Student: What is the target, and where does the nanobody sit on it?

Tutor: It is a BrnT family toxin from Coriobacteriales. The modeled site covers a stretch of beta sheet, adjoining loops and part of a helix. All structures and binding outcomes here are predictions from modeling, not measurements.

Student: The target sequence is MKEDYEFEWDSEKAKTNSHKHGISFPEAETIWDDPQALEVHLVSDPEDRWAIIGRTAKDCYLTAIFTWRDSRIRIISARKSTKKEIDSYEKYQ

The starting nanobody is QVQLVESGGGLVQAGGSLKVSCAASGRTVDDLDMAWFRQAPGKEREFVSGIYFFGLINYADSVKGRFTISRDNTKNTVSLQMDSLKPEDTAVYYCAAPPPSRVGRGVPIPWEYWGQGTQVTVSS

In silico complex, binder last:
Amino acid sequence: MKEDYEFEWDSEKAKTNSHKHGISFPEAETIWDDPQALEVHLVSDPEDRWAIIGRTAKDCYLTAIFTWRDSRIRIISARKSTKKEIDSYEKYQ
Amino acid sequence: QVQLVESGGGLVQAGGSLKVSCAASGRTVDDLDMAWFRQAPGKEREFVSGIYFFGLINYADSVKGRFTISRDNTKNTVSLQMDSLKPEDTAVYYCAAPPPSRVGRGVPIPWEYWGQGTQVTVSS
Repeated sequence: MKEDYEFEWDSEKAKTNSHKHGISFPEAETIWDDPQALEVHLVSDPEDRWAIIGRTAKDCYLTAIFTWRDSRIRIISARKSTKKEIDSYEKYQ
Repeated sequence: QVQLVESGGGLVQAGGSLKVSCAASGRTVDDLDMAWFRQAPGKEREFVSGIYFFGLINYADSVKGRFTISRDNTKNTVSLQMDSLKPEDTAVYYCAAPPPSRVGRGVPIPWEYWGQGTQVTVSS
């Protein structure tokens, strides 16, 4: 049914993200429960990064950058999705 | 099945600029994940920049702020504008793309299609 994800983040990055984008990381957590979410691996050095676009529990579209730390999701950034991202989300359903 | 052909390589002095392009056939570039990689002599192939189907763009730290990736749907090309070039940018530049299928969550992009590469040489 619902995935039981565990989340973490750097508290200073969360504050910077909130100032820059107006999005708190706790708000972003529910996009991982969206069964229609789109995810892409961003080729990256030195650590793997991923992008996910999905709907929150409040039906807002967010795009987040994250990495895996063991079985935990480490949120790096989160913001409202752009129009192109939303269009792609809807196209690939 | 997609064919990728790079062009625009050459010799340029340090501090100069060069634009390399990747022409795709068999698929439109608008809906395609595409990336630039490079390989210098004696080194492993390394990521340079990616542009993804939903519009996201990323860069390797070593080129951030100097290189700009872009898509031209009219020419069906993806290009890499390279400014402030340094001798360490000398490499064969390859473009790559995955098969048309979307992969599931948690699965890396399978970069299965590659161009033959274009040589970029930056002299000091």

Numbering runs sequentially along each chain, with no antibody scheme. The first candidate makes the binder edit N58→L in CDR2. What happens?

Tutor: Predicted affinity increases, and this becomes the current lead. N58 hydrogen-bonds to the backbone of target V43, whereas leucine rests against target L42 and R49. Binder Y52 also gains a hydrogen bond to the L42 backbone. Covering hydrophobic L42 probably contributes, although contacts shift elsewhere too.

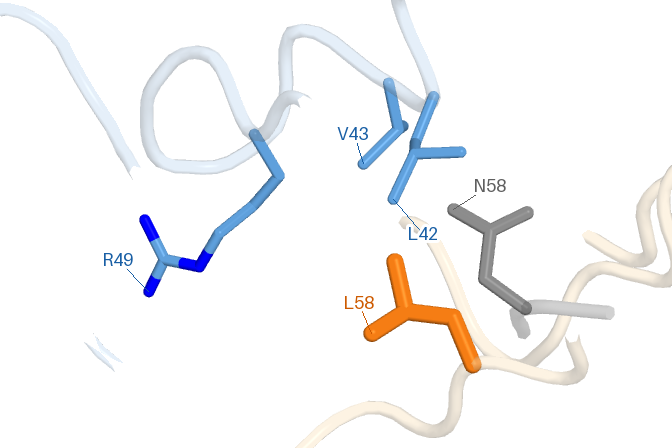
N58→L beside target L42, V43 and R49, with the old side chain gray, the new one orange and target residues blue. Only one of the repeated predictions is pictured each time, with dashes for its possible hydrogen bonds; the text counts only contacts that most of the models share.

Student: What about R105→Y, P108→N and I109→N in CDR3?

Tutor: Computed binding goes down sharply. Position 105 gives up its hydrogen bond to the target A37 backbone and most contact with L38 and E39. Both asparagines only graze target H41, which proline and isoleucine lie against, so the loop seems to loosen along this strand.

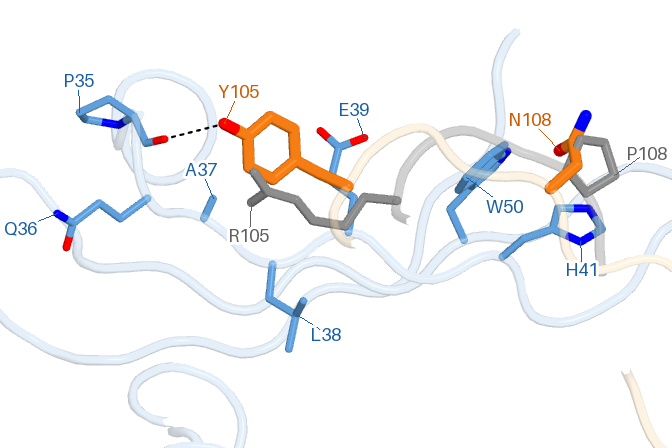
R105→Y and P108→N with target A37, L38, E39 and H41.

Student: And F53→M in CDR2 with P108→L?

Tutor: That pair is expected to hurt badly. F53 nestles against target V40 and Y92, but methionine only brushes V40. L108 leaves target H41, and the whole binder shifts. Both replacements are hydrophobic, so shape may matter as much as greasiness.

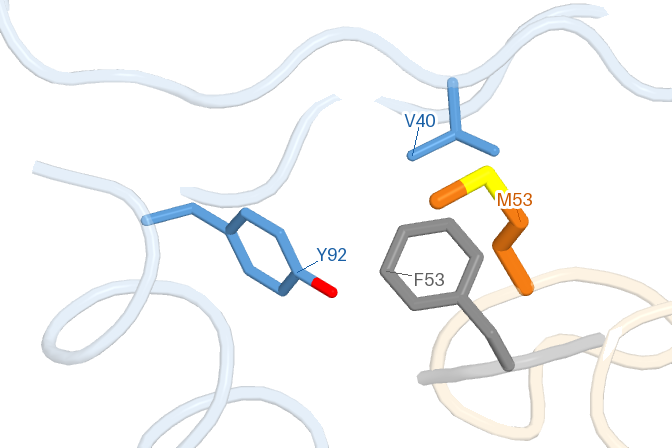
F53→M with target V40 and Y92.

Student: How does G106→H with I109→R fare in CDR3?

Tutor: Predicted affinity decreases. Histidine reaches target W68. R109 keeps the backbone hydrogen bond to target H41 but swaps isoleucine's packing for polar contact, while binder R102 loses its bond to the H41 backbone. Either edit could be responsible.

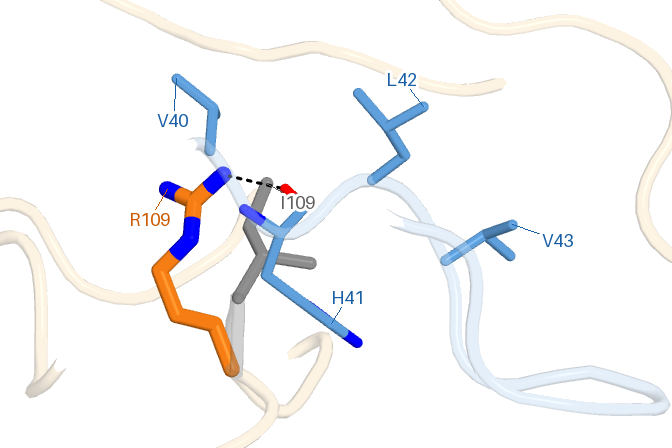
I109→R with target V40, H41, L42 and V43.

Student: Next come P98→R and V103→T, also in CDR3.

Tutor: These are expected to enhance affinity, and both enter the current lead. Neither original residue has steady target contact. R98 hydrogen-bonds to target H41 and the backbone of H41 and L42, while T103 pairs with the E39 backbone. An exposed strand offers hydrogen-bonding partners, which plausibly suits these polar side chains.

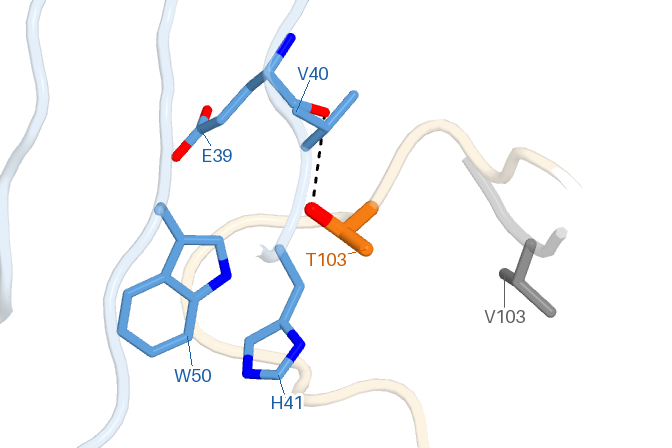
V103→T with target E39, V40 and H41, with the old binder overlaid on the new pose.

Student: What of D31→E in CDR1, plus F53→L and P108→N?

Tutor: Predicted affinity falls steeply. Position 31 loses its hydrogen bond to target Y92, and L53 keeps Y92 but lets go of V40. N108 hydrogen-bonds to target H41, S44 and D48, yet proline's contact with W50 disappears, as does binder I109's backbone bond to H41. The new bonds apparently cannot compensate.

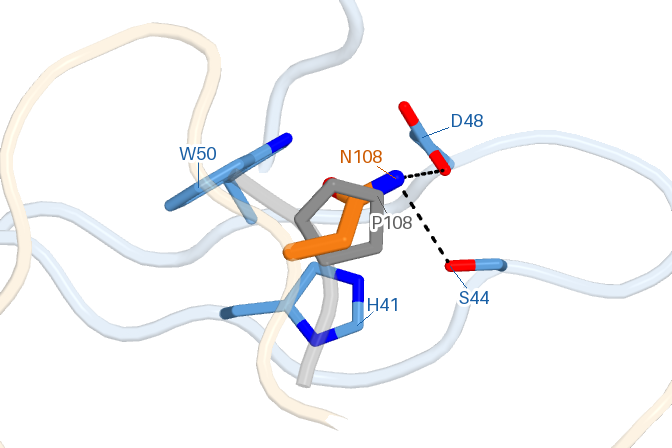
P108→N with target H41, S44, D48 and W50.

Student: Suppose we combine F53→I, R105→A and P108→K.

Tutor: The combination is predicted to be very harmful. K108 forms a salt bridge with target D48, but I53 loses target V40. Alanine also drops the contacts with target Y5 and most of those with W68 that R105 makes in the current lead. A complementary charge does not rescue this set.

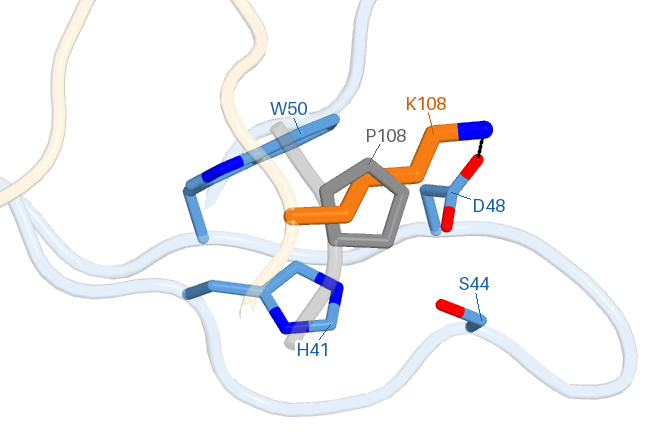
P108→K with target H41, S44, D48 and W50.

Student: How about R98→Q with I109→V?

Tutor: Computed binding goes down. The shorter, neutral glutamine hardly reaches target H41 and loses arginine's hydrogen bonds. V109 keeps its backbone bond to H41, so suspicion falls on position 98.

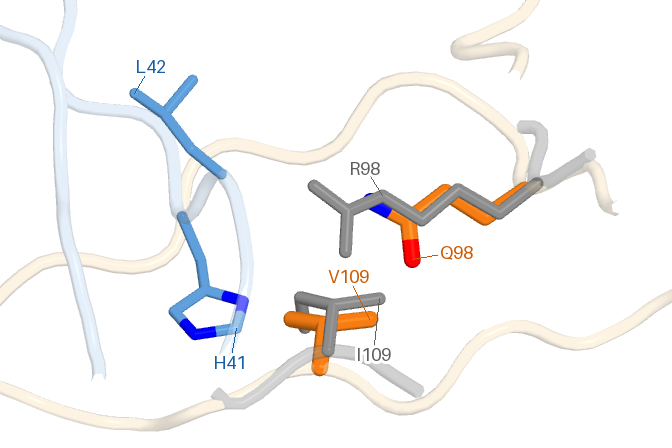
R98→Q and I109→V with target H41 and L42.

Student: And L58→F alone?

Tutor: It is expected to reduce affinity. The ring adds target V43 and R49 to leucine's contact with L42, but binder F54 loses L42. The extra bulk may disturb neighboring packing.

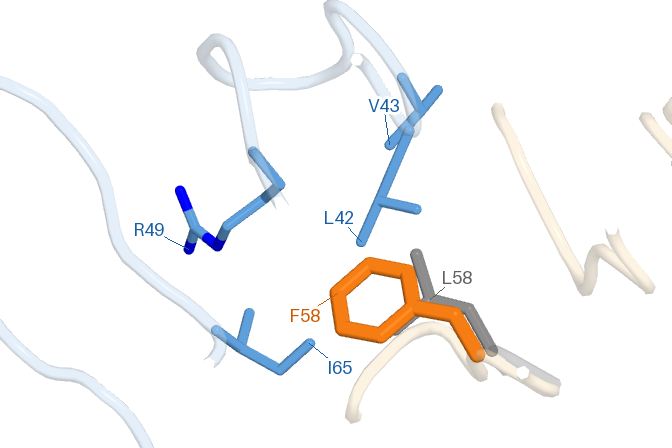
L58→F with target L42, V43 and R49.

Student: What does R102→T do in CDR3?

Tutor: It is predicted to be harmless, with no clear gain, so the current lead stays. Threonine still touches target L38 and Y92. Arginine's hydrogen bonds to the A37 and Y92 backbones vanish, along with binder T103's backbone pairing with E39, so these seem dispensable here.

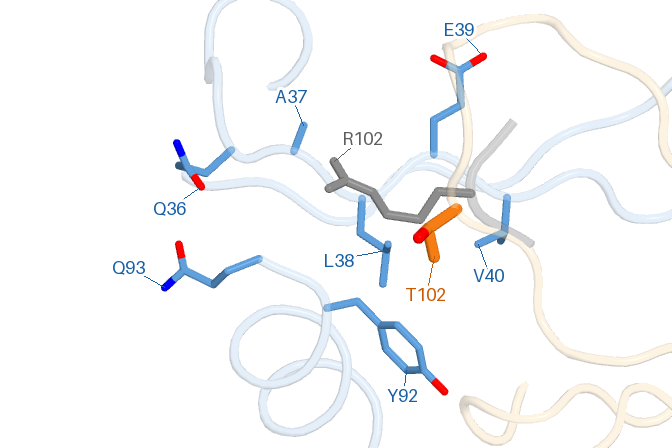
R102→T with target A37, L38, E39 and Y92.

Student: And I109→V by itself?

Tutor: Predicted affinity is about the same, and isoleucine stays. Valine lies against target H41 and preserves the backbone hydrogen bond. This points to R98→Q as the costly half of the earlier pair.

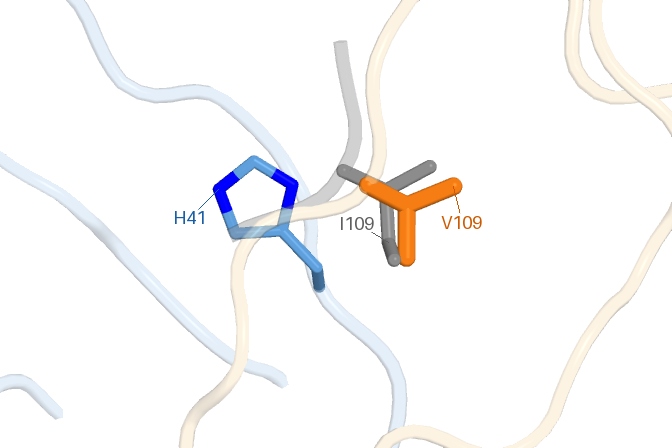
I109→V with target H41.

Student: What happens with G55→D in CDR2?

Tutor: That edit is expected to hurt. Aspartate makes a salt bridge with target K84, which glycine scarcely meets. However, binder F54 loses target L42, and R102 loses its bond to the Y92 backbone. Glycine may permit a loop shape worth more than an exposed charge pair.

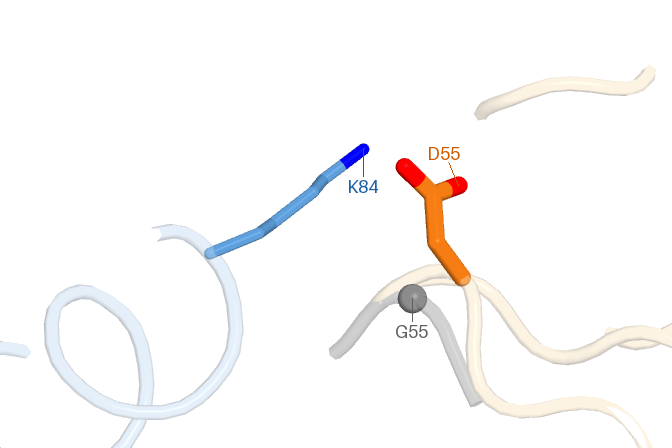
G55→D with target K84.

Student: Now R102→L with R105→K?

Tutor: Computed binding hardly changes, and neither edit is kept. L102 retains only target Y92, while K105 has no steady contact in place of Y5 and W68. Neither arginine looks essential.

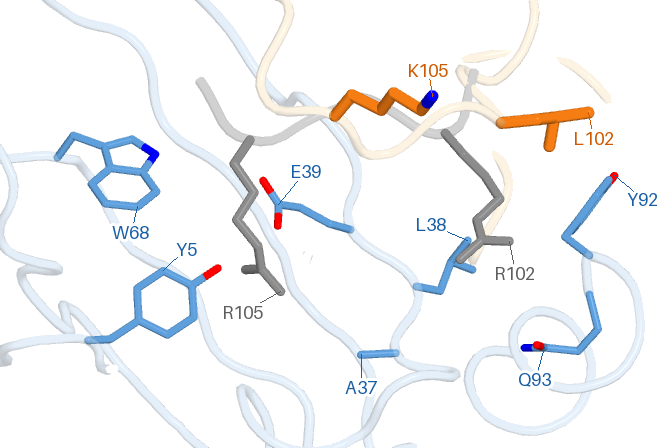
R102→L and R105→K with target Y5, A37, L38, W68 and Y92.

Student: What about F53→K with V107→R in CDR3?

Tutor: Predicted affinity drops. Lysine touches target V40 but loses Y92, and binder F54 moves from L42 and A51 toward L38, S88 and Y92. R107 finds no steady partner, where valine grazes target H41 and W50. A charge may fit poorly in the nonpolar patch around position 53.

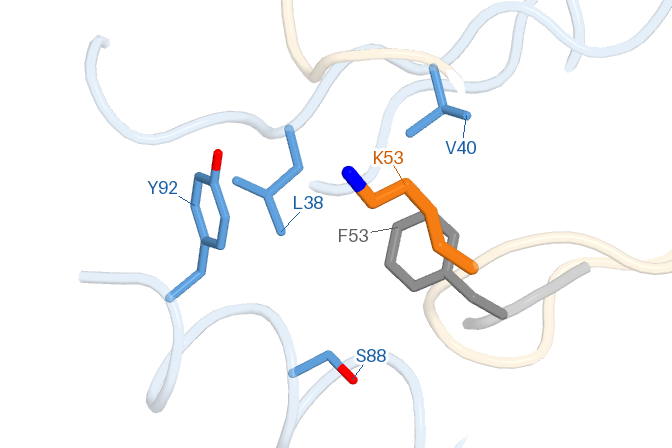
F53→K with target L38, V40, S88 and Y92.

Student: Take L58→N, S101→M and T103→V together.

Tutor: They are predicted to be harmful. N58 returns to the target V43 backbone, and binder Y52 loses its bond to L42. V103 keeps the backbone pairing with target E39 but lacks threonine's hydroxyl. Position 101 in CDR3 skims E39 and V40 either way, so the reversions are likelier causes.

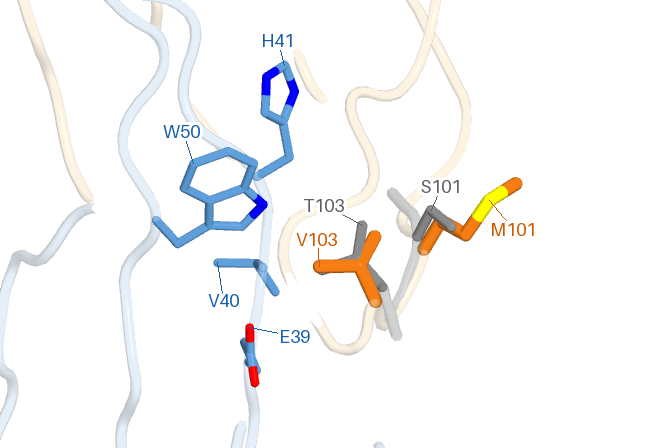
T103→V and S101→M with target E39, V40 and H41.

Student: How do F54→I, R105→G and P108→R fare?

Tutor: They are expected to help, and all enter the current lead. In CDR2, I54 keeps target V40 and I53, trading L42 and A51 for S88. R108 stays against target H41 and adds a salt bridge with D48. G105 sheds most of arginine's contacts, but binder G104 and V107 gain backbone hydrogen bonds to E39 and W50, perhaps through added flexibility. No edit can take sole credit. The earlier K108 candidate has a similar bridge but lacks binder F53, which may explain the contrast.

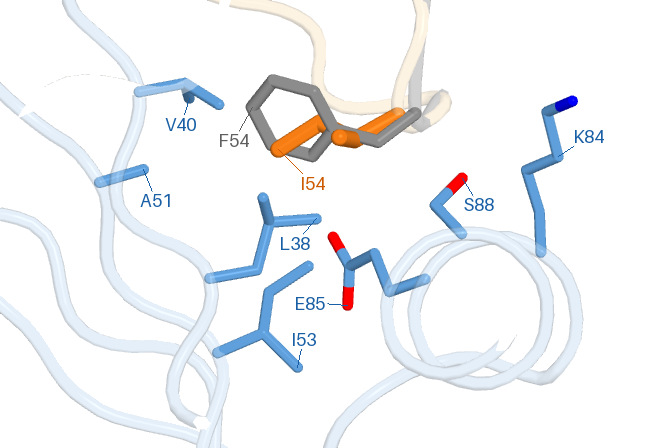
F54→I with target V40, A51, I53 and S88.

Student: What follows from R102→K, G105→E and I109→L?

Tutor: Computed binding stays roughly level, so the current lead stands. K102 keeps target L38 without arginine's hydrogen bonds, E105 only brushes E39, and L109 retains the backbone bond to H41. Binder G104 loses its bond to E39, apparently at little cost.

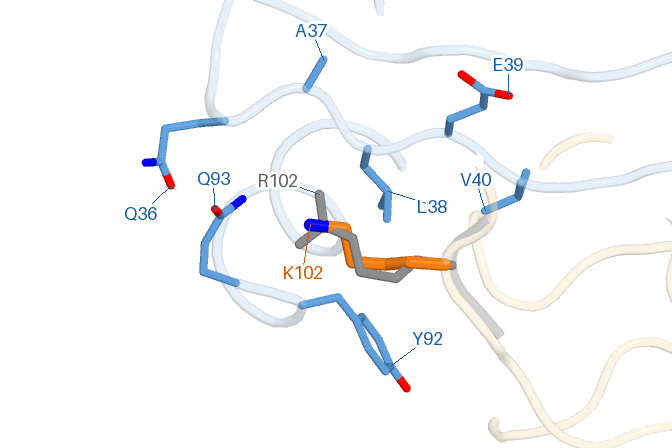
R102→K with target A37, L38 and Y92.

Student: And Y52→L in CDR2 with R108→Y?

Tutor: These are expected to reduce affinity greatly. Leucine still touches target L42 but cannot hydrogen-bond to its backbone as tyrosine does. Y108 keeps target H41 but forfeits the D48 salt bridge, and binder I109's backbone bond goes too. Packing alone seems insufficient.

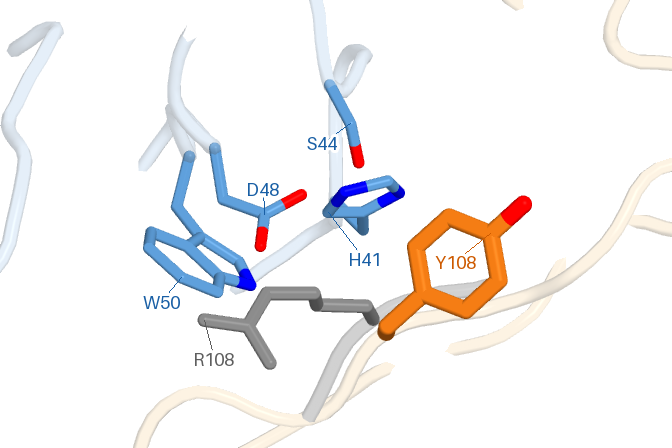
R108→Y with target H41, S44, D48 and W50.

Student: What about Y52→N with L56→F, both in CDR2?

Tutor: Computed binding goes far down. N52 hydrogen-bonds to the target H41 backbone but abandons L42. F56 adds target A51, T63 and E85 to leucine's L42 and I65, while binder I54 loses target I53. Crowding or the missing tyrosine could explain it.

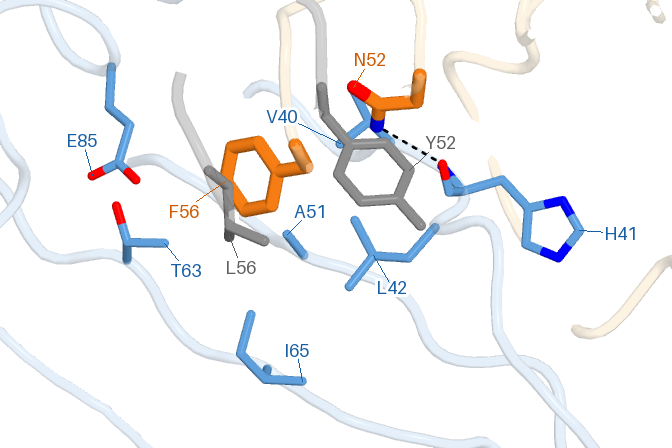
L56→F and Y52→N with target H41, L42, A51, T63, I65 and E85.

Student: Which design is best overall?

Tutor: The one carrying F54→I, N58→L, P98→R, V103→T, R105→G and P108→R. Its predicted affinity is far above the start, and its modeled interface is confident.

Its sequence is QVQLVESGGGLVQAGGSLKVSCAASGRTVDDLDMAWFRQAPGKEREFVSGIYFIGLILYADSVKGRFTISRDNTKNTVSLQMDSLKPEDTAVYYCAARPPSRTGGGVRIPWEYWGQGTQVTVSS

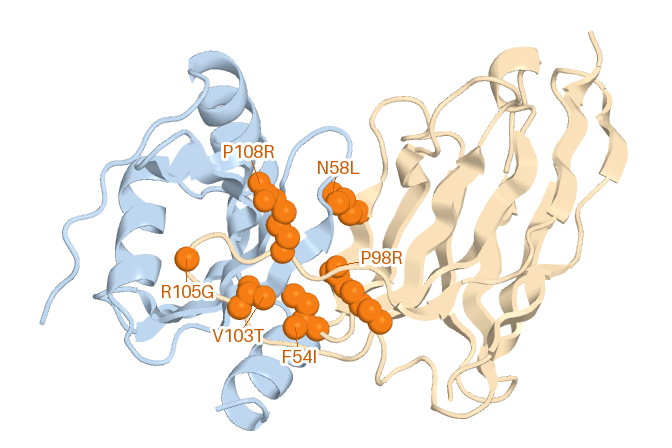
The final complex, with the target pale blue, the binder pale orange and side chains that differ from the start as orange spheres.

Student: So what does this target want from a binder?

Tutor: The predictions favor nonpolar CDR2 packing around target V40, L42 and Y92, together with CDR3 hydrogen bonds along E39 to L42. In CDR2, that means aromatic Y52 and F53, with moderately sized aliphatic residues at 54, 56 and 58. Every candidate replacing Y52 or F53 lowers computed binding, though always alongside other edits.

In CDR3, they favor arginine at 98 reaching target H41, threonine at 103 beside E39, and, with I54 and G105, arginine at 108 facing D48. Binder positions 102 and 105 are fairly tolerant, and 109 accepts isoleucine, valine or leucine with its backbone bond to H41 intact.

They argue against shortening R98 to glutamine, enlarging L58 to phenylalanine, replacing G55 with aspartate, or adding polar contacts at the expense of the CDR2 packing.